# Designing a minibinder against a Pseudonocardia SH3 domain-containing protein

How can a helical binder grip a surface built largely from loops and short strands? This site on an SH3 domain-containing protein from Pseudonocardia mixes nonpolar side chains with polar groups and exposed backbone. Covering nonpolar surface is usually favorable, whereas taking water from a polar group has a cost that a new partner must repay.

Target: MSADPQAAPPTAPATAPPRTVPVAAGTNLRRGVSVLGPNNIIGAPLPAGSYTALGQCAGGSVTEGNAVNFWWVKISSTHGDGWVSAVRVLEGGNNQPIAGVAELPTVQA

Starting binder: SAAATIRNVRHVVQANQVEIRDLRELIVVLGPNAGIAREVLREMRQLRRVLRRLLRRLERMPAREIRRNERRFARQIRRLIERHRRLAARVQ

All structures and binding effects here are computed and would need experiments to confirm them. Every edit is to the 92-residue binder.

## N8→Y

What follows when a small amide in helix 1 becomes an aromatic ring?

Result: N8→Y is predicted to improve binding greatly and is carried forward. N8 has no consistent partner, whereas Y8 lies against target A3, P5 and F70 and hydrogen-bonds to the backbone of target N95. Filling this space probably explains the gain.

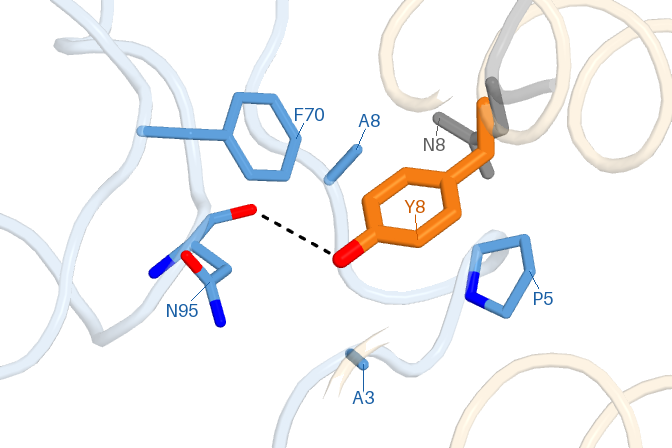
N8→Y near target A3, P5, F70 and N95, with the old side chain gray, the new one orange and target residues blue. In every panel, a dashed line is a polar contact in that particular model; the text counts only contacts that most of the models share.

## A15→T

How does a branched, polar side chain fare at this helix 1 position?

Result: A15→T scores far below the best design so far. Threonine keeps alanine's contact with target F70 and adds a hydrogen bond to the backbone of target G59. The space may be too tight for the branch.

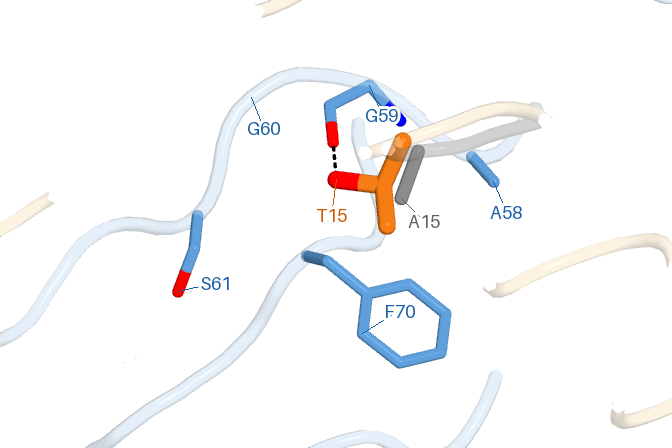
A15→T beside target G59 and F70.

## E19→F and R78→L

What if charges in helices 1 and 3 become nonpolar?

Result: With E19→F and R78→L, the variant is a poorer predicted binder. F19 meets target L36 but gives up glutamate's hydrogen bond to the backbone of target S61. L78 rests on target A3, which arginine only grazes. Binder H11 also loses some contacts, and neither edit can be blamed alone.

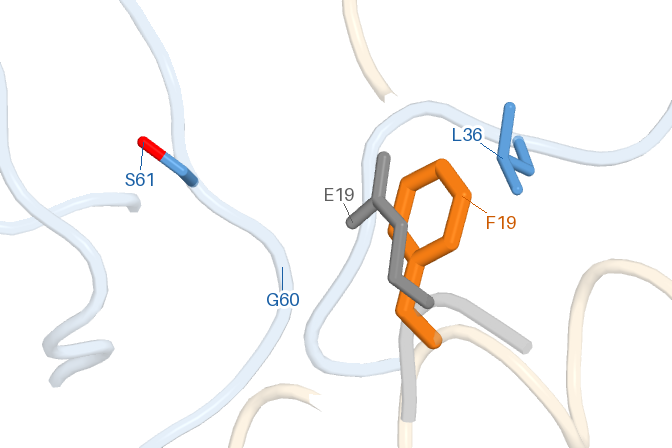
E19→F near target L36, G60 and S61.

## D22→K and R85→E

What does reversing a charge in each of these helices do?

Result: D22→K with R85→E is expected to reduce affinity. K22 stays against target L36 but loses aspartate's hydrogen bond to target S34. E85 remains on target V68 and adds hydrogen bonds to target S61 and N95. The binder shifts, however, and its Y8 leaves target A3 and P5, which may outweigh the new bonds.

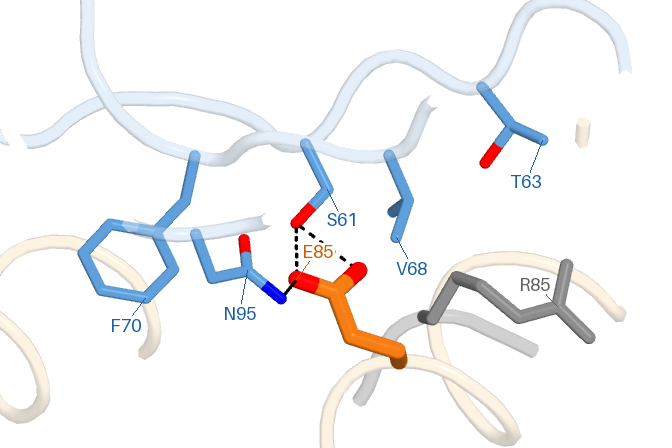
R85→E near target S61, V68 and N95.

## V18→T

Does swapping a methyl for a hydroxyl matter in helix 1?

Result: The calculation strongly disfavors V18→T. Valine touches target V33 and G59, while threonine keeps only G59. Since their shapes are similar, this spot probably needs nonpolar character.

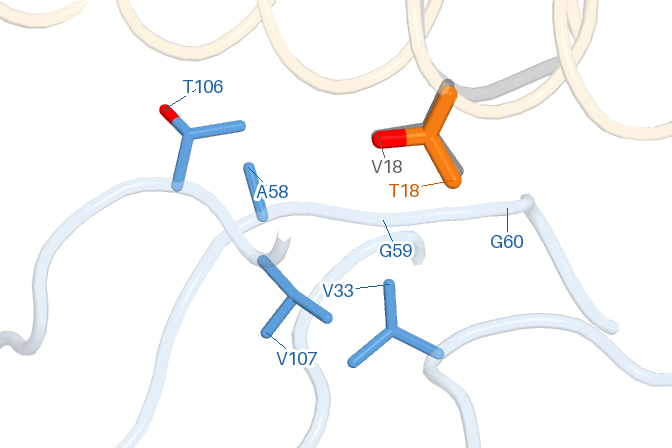
V18→T beside target V33 and G59.

## Y8→M

How does a flexible, nonpolar chain compare with the ring?

Result: Y8→M is predicted to impair binding severely. Methionine reaches target P5 but loses tyrosine's contacts with target A3, F70 and N95. Hydrophobicity alone appears insufficient.

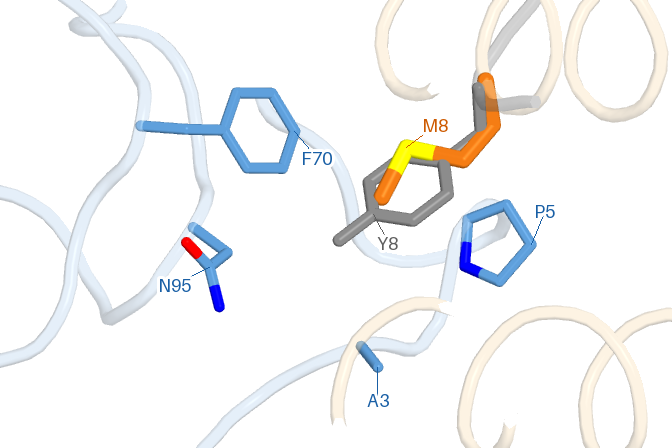
Y8→M among target A3, P5, F70 and N95.

## D22→A and R78→Q

What happens when an acid in helix 1 and a base in helix 3 turn neutral?

Result: D22→A with R78→Q gives a better predicted binder, and both edits are kept. A22 retains contact with target L36, while binder E19 takes over the hydrogen bond to target S34. Binder E19 and L23 also settle against L36. Q78 hydrogen-bonds to the backbone of target A3, which arginine merely brushes. Either edit could supply the gain.

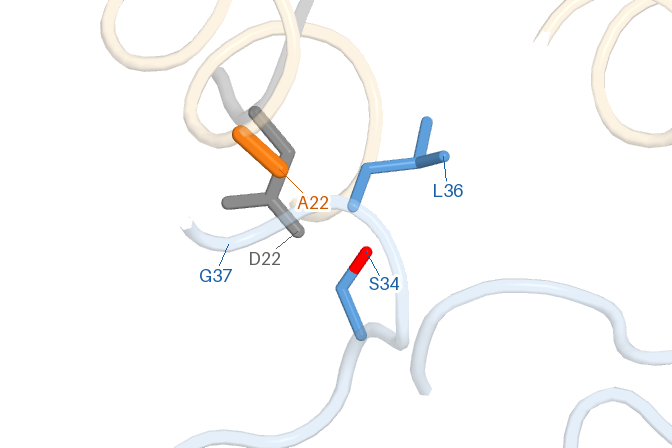
D22→A beside target S34 and L36.

## T5→K and Q78→A

What comes of lengthening a side chain early in helix 1 while shortening one in helix 3?

Result: T5→K with Q78→A leaves predicted binding about the same and is not kept. K5 hydrogen-bonds to target Q6, which threonine hardly reaches, while A78 loses the bond to target A3. The effects may cancel, or both may be small.

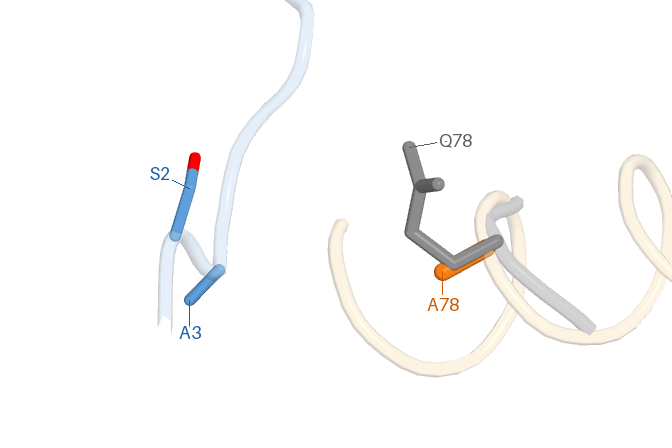
Q78→A near target S2 and A3.

## E19→Y and Q92→W

How do aromatic rings fare in helix 1 and at the binder's C-terminus?

Result: E19→Y with Q92→W scores far below the best design so far. Before the edits, E19 hydrogen-bonds to target S34 and touches L36 and G60, while Q92 touches target V35 and bonds to the S61 backbone. The variant cannot be placed reliably on the target, so no new contacts explain the drop.

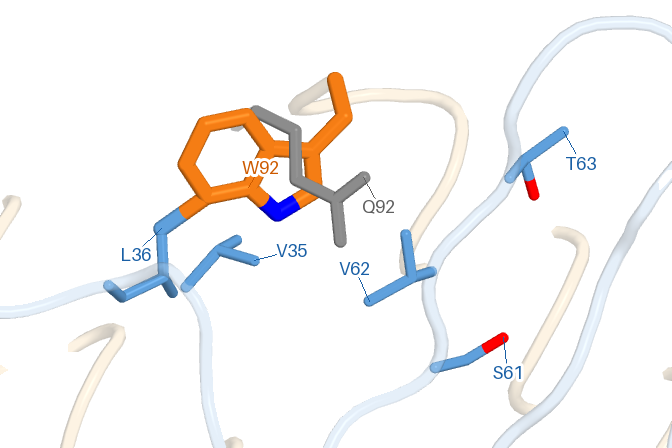
Q92→W with target V35, L36 and S61.

## E25→M and R85→A

What if methionine replaces an acid in helix 1 and alanine a base in helix 3?

Result: E25→M with R85→A is expected to enhance affinity, and both edits are carried forward. Position 25 trades target P38 for target A109, while A85 only skims target V68, where arginine rested. Binder R21 gains a hydrogen bond to target Q108, and binder L26 meets target L36. This broader engagement of helix 1 may help, though neither edit is tested alone.

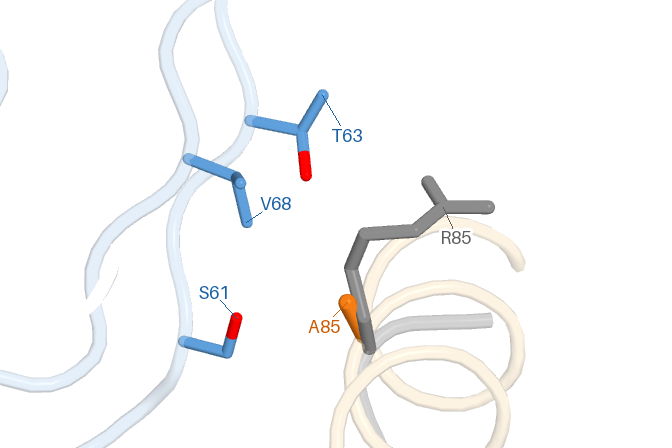
R85→A near target S61, T63 and V68.

## Q14→L

Does polarity matter at this helix 1 position?

Result: Q14→L scores about level with the best design so far and is not kept. Nonpolar contact with target T106 replaces a hydrogen bond to it, suggesting that either chemistry serves.

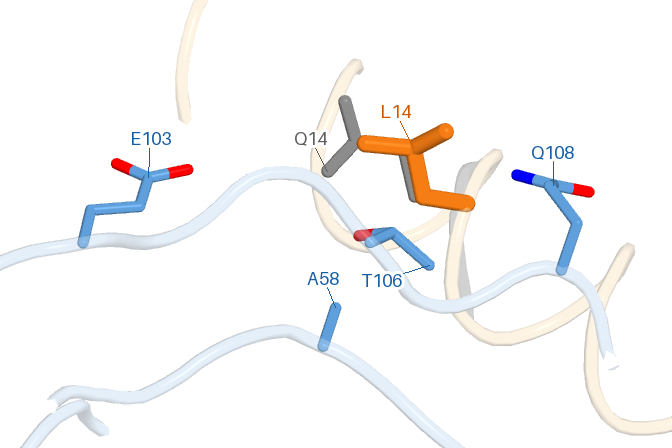
Q14→L near target A58 and T106.

## T5→I and A15→W

What does extra nonpolar bulk along helix 1 do?

Result: T5→I with A15→W makes a much poorer predicted binder. I5 exchanges a hydrogen bond to target Q6 for contact with target P5. W15 keeps target F70 and spreads onto G60 and S61, while binder H11, V18 and L23 lose contacts. Crowding at position 15 would also fit the threonine result, but T5→I may contribute.

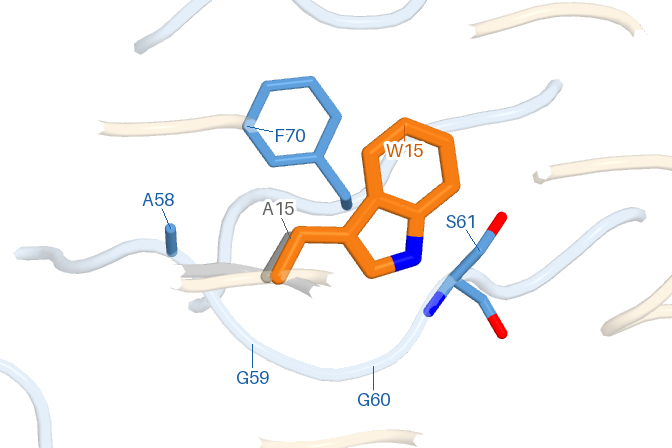
A15→W beside target G60, S61 and F70.

## H11→P and Q78→A

How does the design respond to proline in helix 1 and alanine in helix 3?

Result: H11→P with Q78→A is disfavored by the calculation. Histidine touches target F70 and W71 and hydrogen-bonds to target E103. Proline keeps only W71 and may strain the helix. A78 loses glutamine's contacts with target M1, S2 and A3. Since Q78→A is tolerated alongside T5→K, proline is the likelier cause.

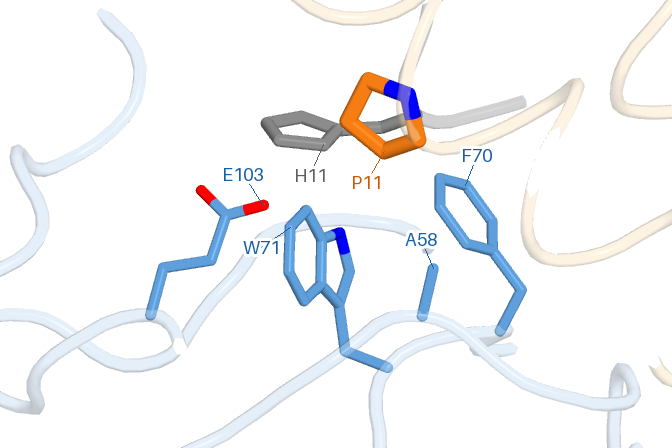
H11→P near target F70, W71 and E103.

## Y8→F

What happens when the ring loses its hydroxyl?

Result: Y8→F makes little difference to predicted affinity, and tyrosine stays. F8 lies against target A3, D4 and P5, without the contact to target F70 or the bond to target N95. Set beside asparagine and methionine, this suggests that a ring against A3 and P5 is what counts.

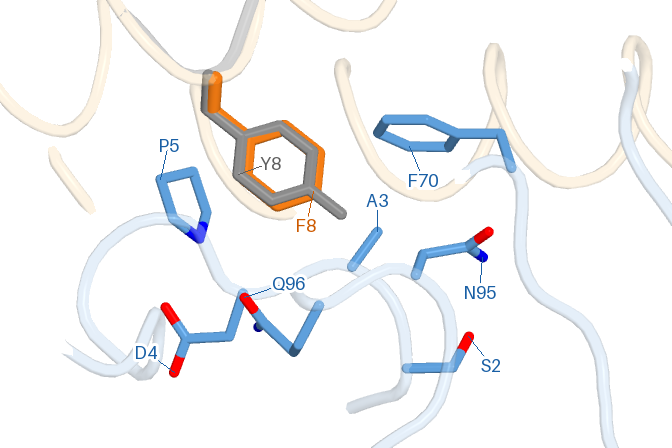
Y8→F among target A3, D4, P5, F70 and N95.

## A4→Q and R75→I

What about adding an amide to helix 1 and removing a charge from helix 3?

Result: A4→Q with R75→I is a comparable predicted binder and is not kept. Q4 meets target Q6 more fully than alanine does, while I75 loses arginine's contact with target M1. These contacts may be minor or may offset each other.

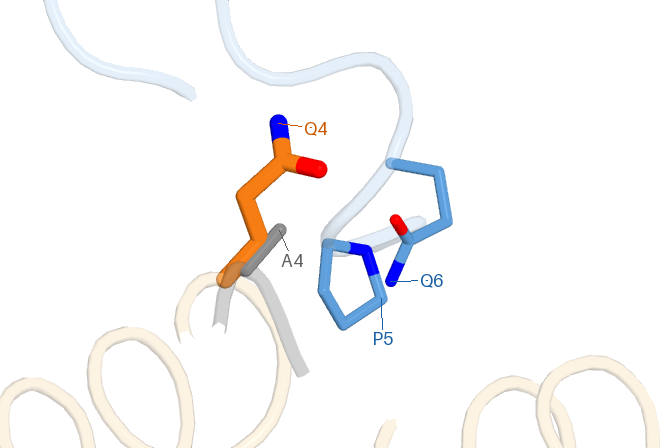
A4→Q beside target P5 and Q6.

## Q92→R

How does a positive side chain fare at the binder's C-terminus?

Result: The calculation is roughly indifferent to Q92→R, so glutamine stays. Arginine only grazes target L36, giving up target V35 and the bond to target S61. Those interactions seem dispensable, though new contacts from binder E19 may compensate.

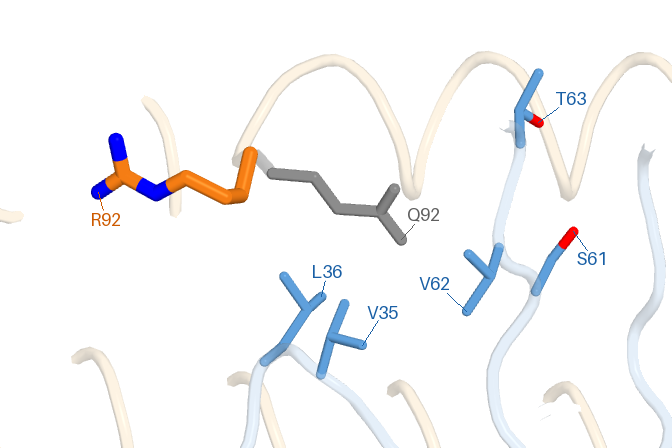
Q92→R near target V35, L36 and S61.

## R75→I

What does this helix 3 edit do alone?

Result: R75→I leaves expected affinity essentially unchanged and is not kept. Here isoleucine touches target M1, as arginine does, so the charge appears unnecessary.

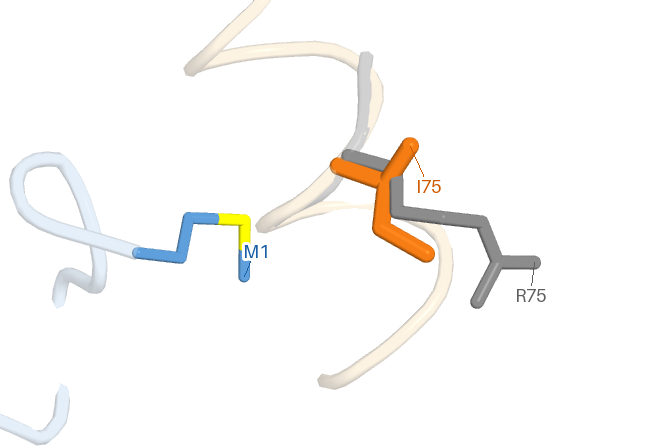
R75→I beside target M1.

## The design with N8→Y, D22→A, E25→M, R78→Q and R85→A

The best design overall combines these five edits. It scores far above the start, and its interface is predicted with confidence.

Final binder: SAAATIRYVRHVVQANQVEIRALRMLIVVLGPNAGIAREVLREMRQLRRVLRRLLRRLERMPAREIRRNERRFARQIQRLIERHARLAARVQ

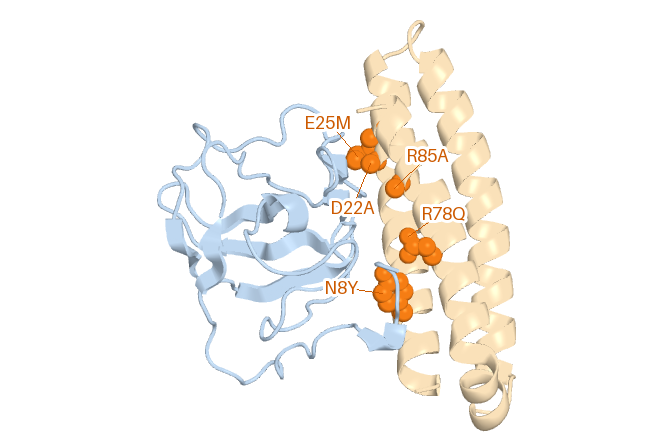
The whole final complex, with the target pale blue, the binder pale orange and side chains that differ from the start as orange spheres.

## What this target wants from a binder

The predictions favor an interface carried by binder helix 1. Its clearest needs are an aromatic ring at position 8 against target A3 and P5, a small alanine at 15 against target F70, and a nonpolar valine at 18 against target V33 and G59. Histidine at 11, beside target F70, W71 and E103, probably matters too.

Neutral side chains are favored in the binder pairs A22 with Q78 and M25 with A85, though individual credit remains uncertain. Binder positions 14, 75 and 92 tolerate the single edits tried.

The calculations argue against enlarging binder position 15, making 18 polar or removing the ring at 8. On evidence from paired edits only, they also discourage proline at 11, aromatic rings at 19, and charge reversals at 22 and 85. An added hydrogen bond does not by itself ensure better predicted binding.